# Designing a nanobody against PilW

The starting design is a 116-residue nanobody that cannot be placed with confidence on its target, the type IV pilus biogenesis/stability protein PilW from Plesiomonas. Every structure and binding effect described here is predicted by computation, not measured.

Target sequence: MGLCAMRAGKTQEAEGYLIRALKHEPAKGSRLMLLADNELKSGNRAQAQFMLATYDRVLPPSADSLWMHIRLAKINNQYSALNQYGQQLAREYPQSQRYQQFLANEY

Starting nanobody: QLQLVESGGGLVQAGGSMRLSCAASGTISEYSMGWHRQAPGKQRELVAKIFFISITYDDSVKGRFTISRDNTKNTVYLQMNSLKVEDTAVYYCAATDILDPKNEYWGQGTQVTVSS

Residues are numbered sequentially along each chain, not by an antibody scheme. All mutations are in the nanobody's binding loops, CDR1 to CDR3. Each design is built from and compared with the current lead, initially the starting nanobody.

1. Problem: What does I53P do in CDR2? Solution: Predicted binding is about the same. Neither isoleucine nor the more rigid proline yields a reliable placement, and the starting design remains the current lead.

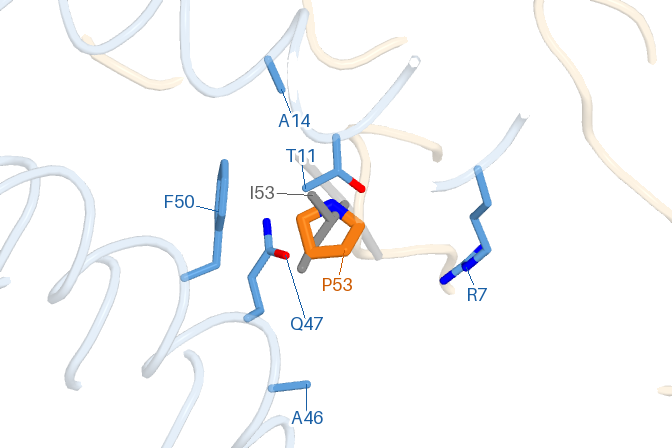
I53P near target Arg7, Gln47 and Phe50, with the old side chain gray, the new one orange and target residues blue. In every panel, a dashed line is a polar contact in that particular model; only those that persist from model to model count as bonds in the text.

2. Problem: How does E30S+F51I+S54I, spanning CDR1 and CDR2, fare? Solution: It underperforms in silico and is dropped. It removes a charge, an aromatic ring and position 54's hydroxyl, but without a dependable pose, contacts cannot explain the decline.

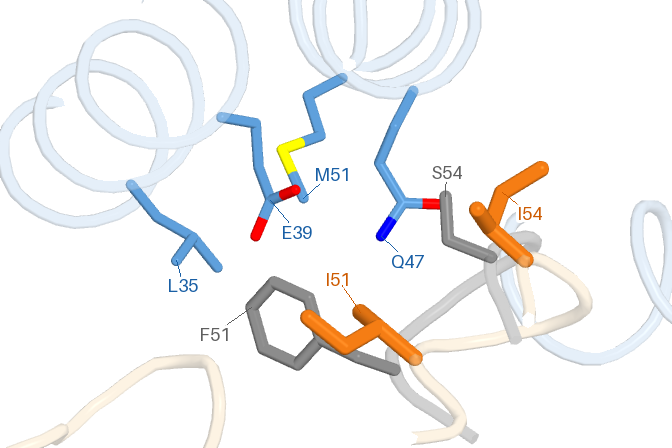
F51I and S54I with target Leu35, Glu39, Gln47 and Met51.

3. Problem: What follows from I53F, which puts an aromatic ring in CDR2? Solution: Predicted binding is stronger, and this becomes the current lead. The nanobody now takes a defined position, with Phe53 against target Ala46, Gln47 and Phe50 and a backbone hydrogen bond to Gln47. The broad ring probably covers this helical patch better than isoleucine or proline can.

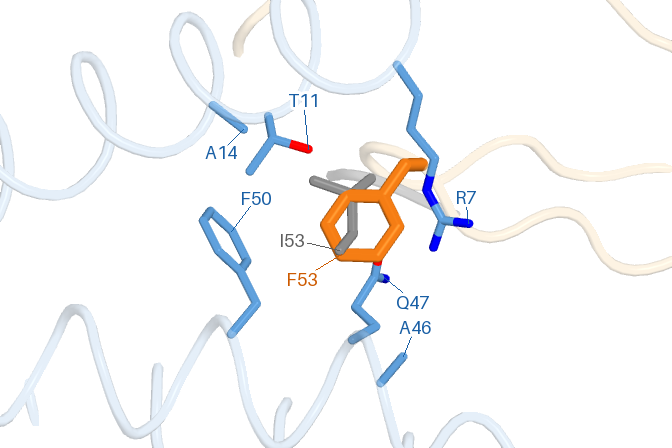
I53F with target Ala46, Gln47 and Phe50.

4. Problem: Does T56S, removing a methyl group in CDR2, matter? Solution: Predicted binding hardly changes, so Thr56 stays. Neither residue touches the target consistently, and a new contact between binder Phe52 and target Met51 brings no evident benefit.

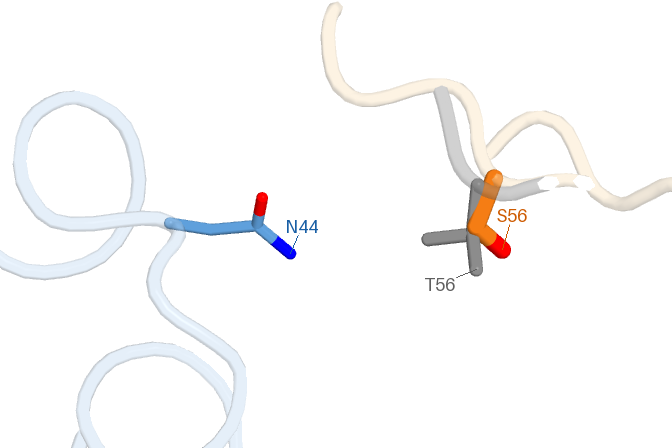
T56S beside target Asn44.

5. Problem: What happens when F53R swaps the CDR2 ring for a positive charge? Solution: The mutation is predicted to weaken binding, and Phe53 is kept. The defined placement against target Ala46, Gln47 and Phe50 disappears, suggesting that a flexible, charged chain cannot replace the ring's packing.

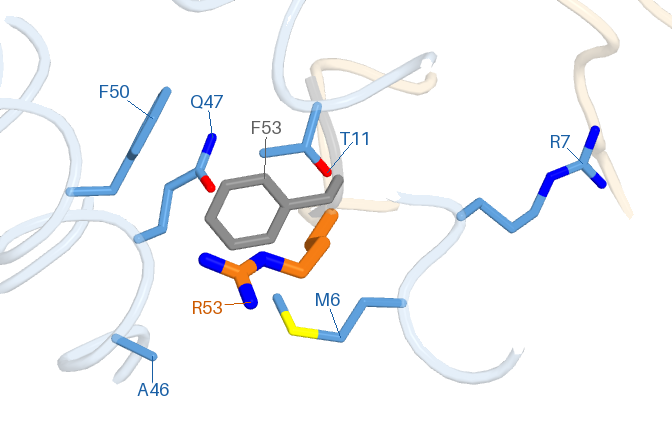
F53R with target Arg7, Ala46, Gln47 and Phe50.

6. Problem: How does F52I, at the neighboring CDR2 position, compare? Solution: It outperforms the current lead in silico and is carried forward. Phe52 lies against target Ala14, Tyr17, Leu18 and Gln47, whereas Ile52 meets Gln47, Phe50 and Met51. The smaller, branched side chain may fit more closely along the helix that binder Phe53 already touches.

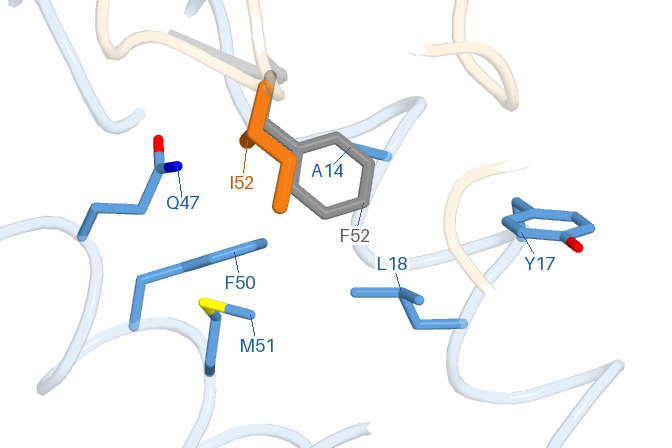
F52I with target Ala14, Tyr17, Leu18, Gln47, Phe50 and Met51.

7. Problem: What does P101E, adding a negative charge to CDR3, do? Solution: The design performs about equally in silico, and Pro101 remains. Proline rests against target Arg31, while glutamate forms a salt bridge with it. The cost of taking charges out of water may offset their attraction.

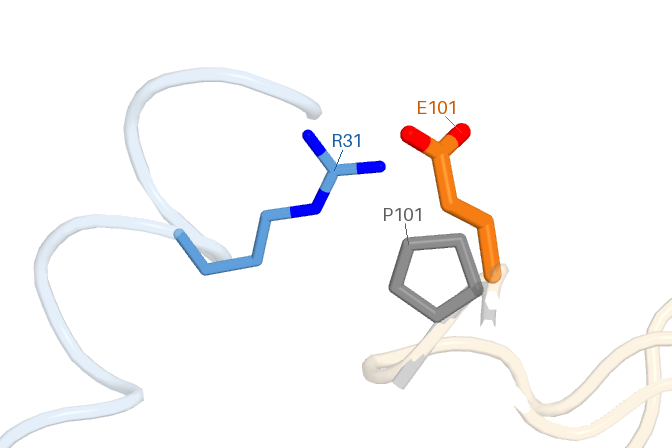
P101E beside target Arg31.

8. Problem: What comes of changing all three loops with S29F+I55G+D97E? Solution: Predicted binding is much stronger, and all three mutations join the current lead. In CDR1, Ser29 touches only target Glu13, while Phe29 also covers Ala14 and Tyr17. In CDR2, Gly55 makes a backbone hydrogen bond to target Asn44, where Ile55 has no lasting contact. In CDR3, the longer Glu97 keeps aspartate's hydrogen bond to target Tyr17 and adds packing against it. Elsewhere, binder Leu99 gains a backbone hydrogen bond to target Tyr17 and contact with Leu22. A backbone bond to target Gln47 passes from binder Phe51 to Ile52, and binder Ser54 loses its hydrogen bond to target Glu39. Fuller enclosure of Tyr17 and a more pliable CDR2 may both help, but no single mutation can be credited.

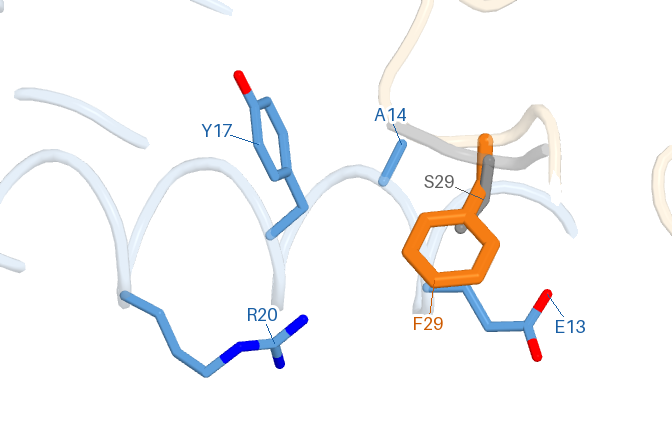
S29F with target Glu13, Ala14, Tyr17 and Arg20.

9. Problem: What is the effect of L99F, a larger hydrophobic residue in CDR3? Solution: Predicted binding is far weaker, so Leu99 stays. Leucine nestles among target Tyr17, Leu18, Leu22 and Leu32. Phenylalanine reaches target Ala21, Lys28 and Arg31 but gives up Leu22 and the backbone bond to Tyr17. Binder Glu97 also loses hold of Tyr17, although binder Thr56 gains a hydrogen bond to target Asn44. The ring seems too bulky to let the loop seat properly.

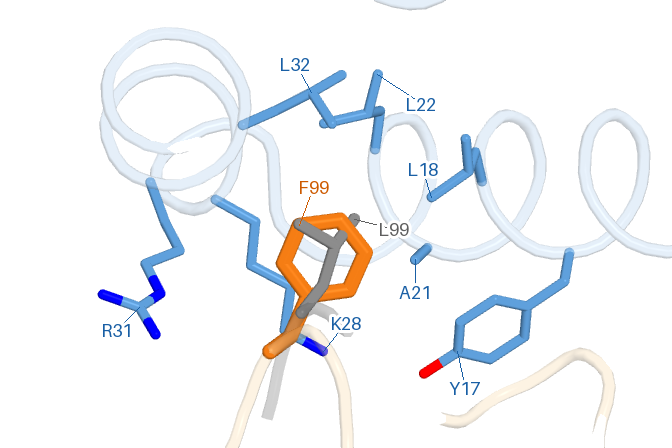
L99F with target Tyr17, Leu18, Ala21, Leu22 and Leu32.

10. Problem: How does F51I in CDR2 fare by itself? Solution: It is predicted to strengthen binding and is adopted. Ile51 keeps phenylalanine's contacts with target Glu39 and Met51 but leaves Leu35. Binder Ile98 now touches target Tyr17, while binder Ile52 leaves target Ala14, so the smaller residue may let the loops resettle. Design 2 includes the same mutation, showing that a group's result need not hold for one member in another background.

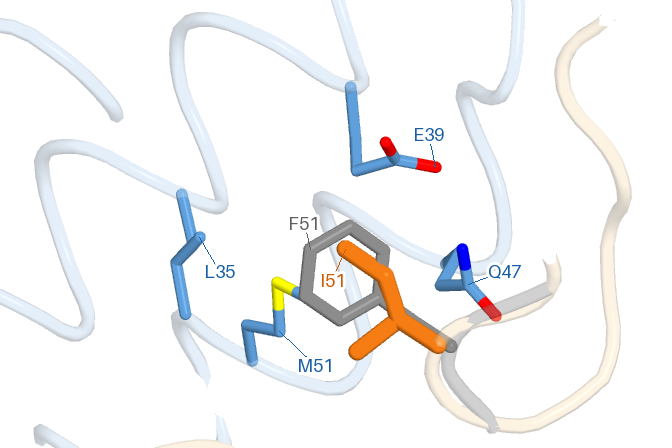
F51I with target Leu35, Glu39, Gln47 and Met51.

11. Problem: What does F29R+S54Y+L99F, with a mutation in each loop, produce? Solution: It underperforms by a wide margin in silico and is discarded. Arg29 forms a salt bridge with target Glu13, but loses Ala14 and sits near the like-charged Arg20. Tyr54 keeps the backbone bond to target Gln47 but loses Asn44, and binder Phe53 sheds packing against target Arg7, Ala46 and Gln47. Phe99 again lacks the backbone bond to target Tyr17 and, judging from design 9, could account for much of the decline.

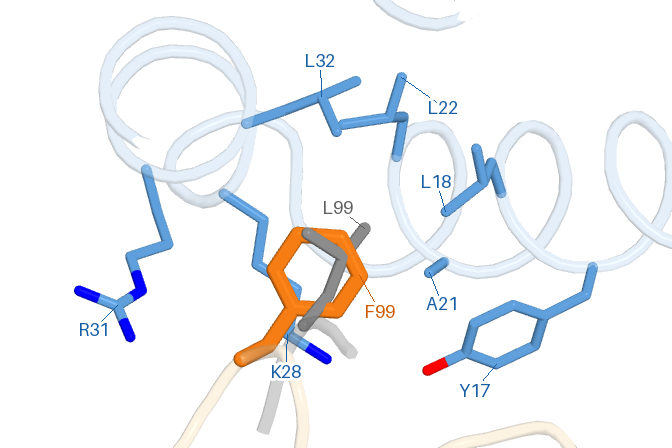
L99F with target Tyr17, Leu22, Lys28, Arg31 and Leu32.

12. Problem: What about F29L+L99F+D100G, in CDR1 and CDR3? Solution: Predicted binding is much weaker, and the current lead stands. Leu29 retains only target Glu13, and Gly100 loses aspartate's glancing contact with target Tyr17 and Lys28. Phe99 sits as before, while binder Glu97 and Ile98 both release target Tyr17. L99F is again the likely cause, though the other mutations may contribute.

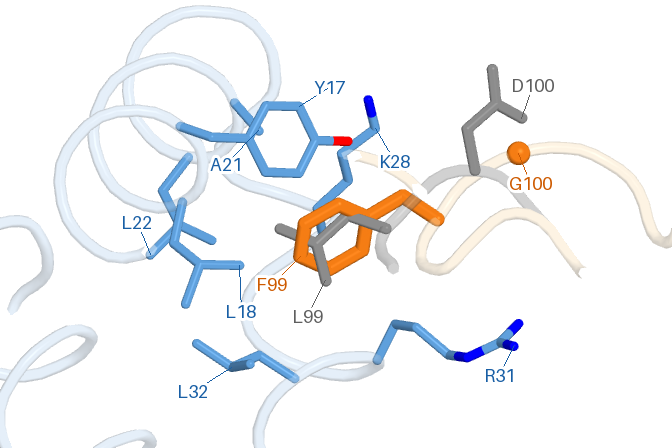
L99F and D100G with target Tyr17, Leu22, Lys28 and Arg31.

13. Problem: How does F29Y+S54R+D100Y, placing large polar residues in all three loops, compare? Solution: It roughly matches the current lead in silico and is not adopted. Tyr29 loses target Ala14, Arg54 preserves serine's contacts, and Tyr100 hydrogen-bonds to target Glu25 and leans on Lys28. Binder Leu99 gains a backbone bond to target Lys28 but loses packing against Tyr17, and binder Phe53 leaves target Arg7. Gains and losses may cancel.

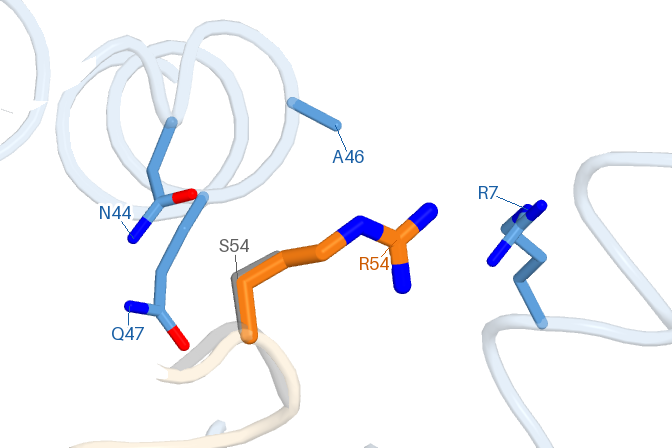
S54R with target Arg7, Asn44, Ala46 and Gln47.

14. Problem: What happens with L99N, a polar residue of similar size in CDR3? Solution: It is predicted to weaken binding greatly, and Leu99 is retained. The nanobody no longer has a reliable placement. Asparagine's amide is probably ill suited to the oily surface that target Leu18, Leu22 and Leu32 offer leucine.

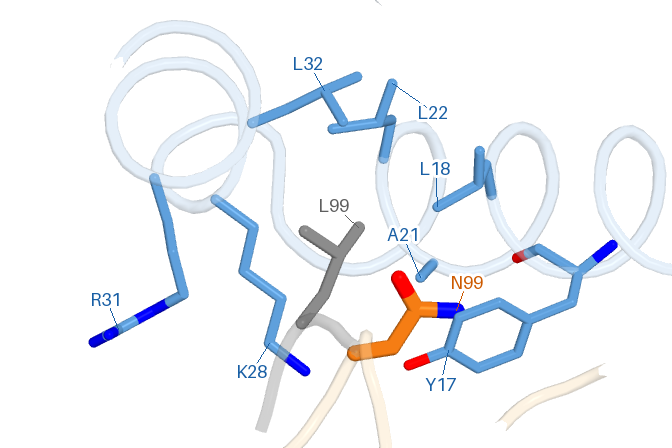
L99N laid onto the earlier design's pose, with target Tyr17, Leu18, Leu22 and Leu32.

15. Problem: What does E30Y, trading an acid for a ring in CDR1, do? Solution: The design underperforms in silico, so Glu30 stays. Either residue touches target Tyr17, but with tyrosine, binder Phe29 loses target Ala14 and Tyr17. The adjacent rings may crowd each other, though those lost contacts need not be the cause.

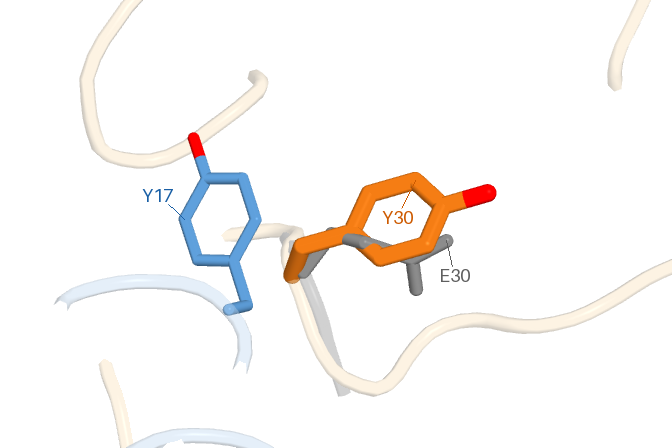
E30Y beside target Tyr17.

16. Problem: How does I52T, introducing a hydroxyl into CDR2, fare? Solution: Predicted binding is weaker, and Ile52 remains. Isoleucine has a backbone bond to target Gln47 and lies against Phe50 and Met51. Threonine hydrogen-bonds to Gln47 and keeps Phe50 but misses Met51, suggesting it offers too little nonpolar surface.

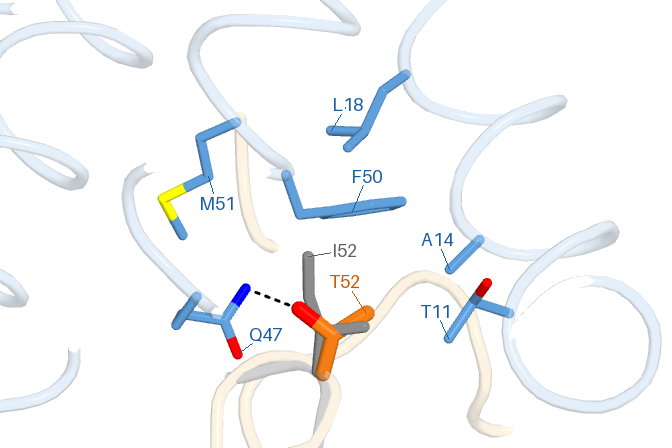
I52T with target Gln47, Phe50 and Met51.

17. Problem: What follows from F29H, a smaller, more polar ring in CDR1? Solution: Predicted binding is essentially unchanged, and Phe29 is kept. His29 touches target Glu13 but not Ala14 or Tyr17. Those contacts therefore appear dispensable, which makes their loss a doubtful explanation for design 15.

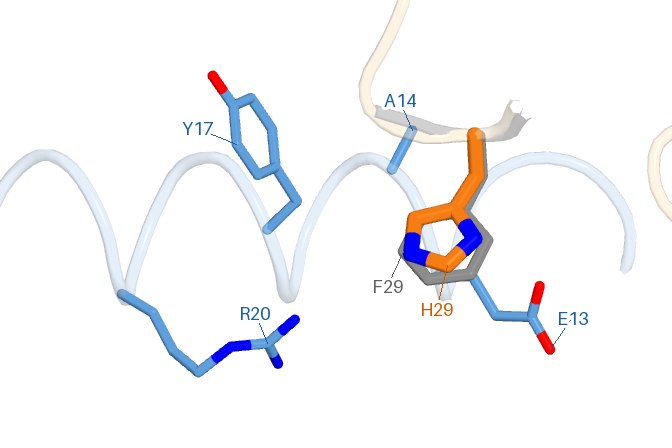
F29H with target Glu13, Ala14, Tyr17 and Arg20.

18. Problem: What does I52L, moving a side-chain branch in CDR2, do? Solution: It underperforms sharply in silico and is rejected. Leu52 touches target Ala14, Gln47 and Phe50, but loses Met51 and the backbone bond to Gln47. Binder Ile51 takes up such a bond while losing target Glu39 and Met51, and binder Phe53 leaves target Ala46. Since the two side chains are isomers, their shape probably shifts how the loop sits.

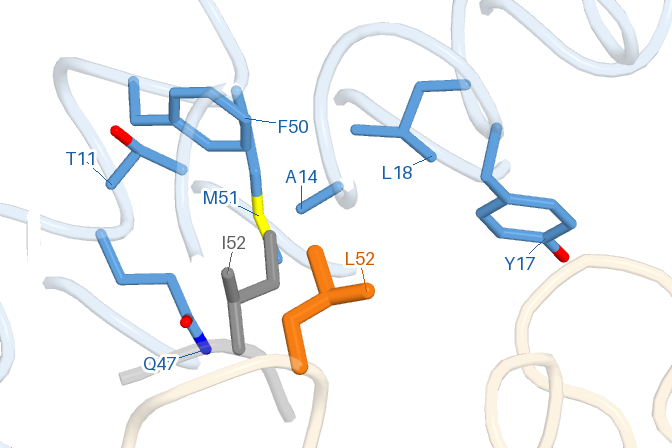
I52L with target Ala14, Gln47, Phe50 and Met51.

The best design overall is design 10, carrying S29F+F51I+F52I+I53F+I55G+D97E. Its predicted binding is far stronger than the starting nanobody's, and its interface is confidently modelled.

Final sequence: QLQLVESGGGLVQAGGSMRLSCAASGTIFEYSMGWHRQAPGKQRELVAKIIIFSGTYDDSVKGRFTISRDNTKNTVYLQMNSLKVEDTAVYYCAATEILDPKNEYWGQGTQVTVSS

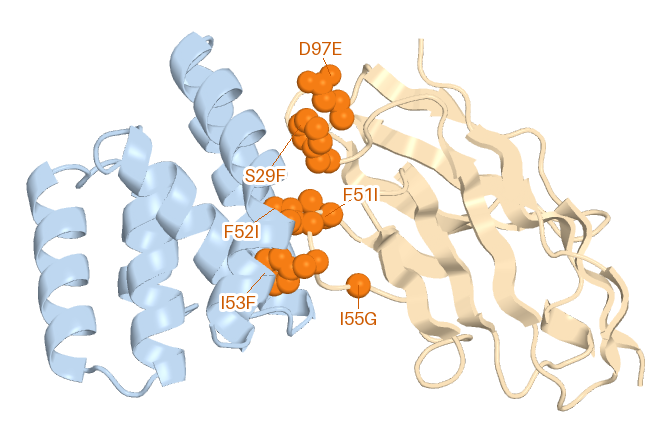
The final complex, with the target pale blue, the binder pale orange and side chains that differ from the start as orange spheres.

The predictions favor a binder that holds two largely helical patches of PilW. At the first, around target Gln47, Phe50 and Met51, they favor aromatic Phe53 and compact, branched Ile51 and Ile52 in CDR2. Backbone hydrogen bonds from binder residues 52 to 55 fasten this loop to target Gln47 and Asn44. At the second, they favor the medium-sized, nonpolar Leu99 of CDR3 among target Leu18, Leu22 and Leu32, with binder Glu30, Glu97 and Ile98 gathered around target Tyr17. Binder Phe29, Gly55 and Glu97 are supported only as a group, and position 29 also accepts histidine.

The predictions disfavor phenylalanine or asparagine at binder position 99, leucine, threonine or phenylalanine at 52, arginine at 53 and tyrosine at 30. Designs with new polar contacts at 100 or 101 show no computed gain. Above all, the predictions favor closely fitted hydrophobic shapes that leave the backbone hydrogen bonds intact.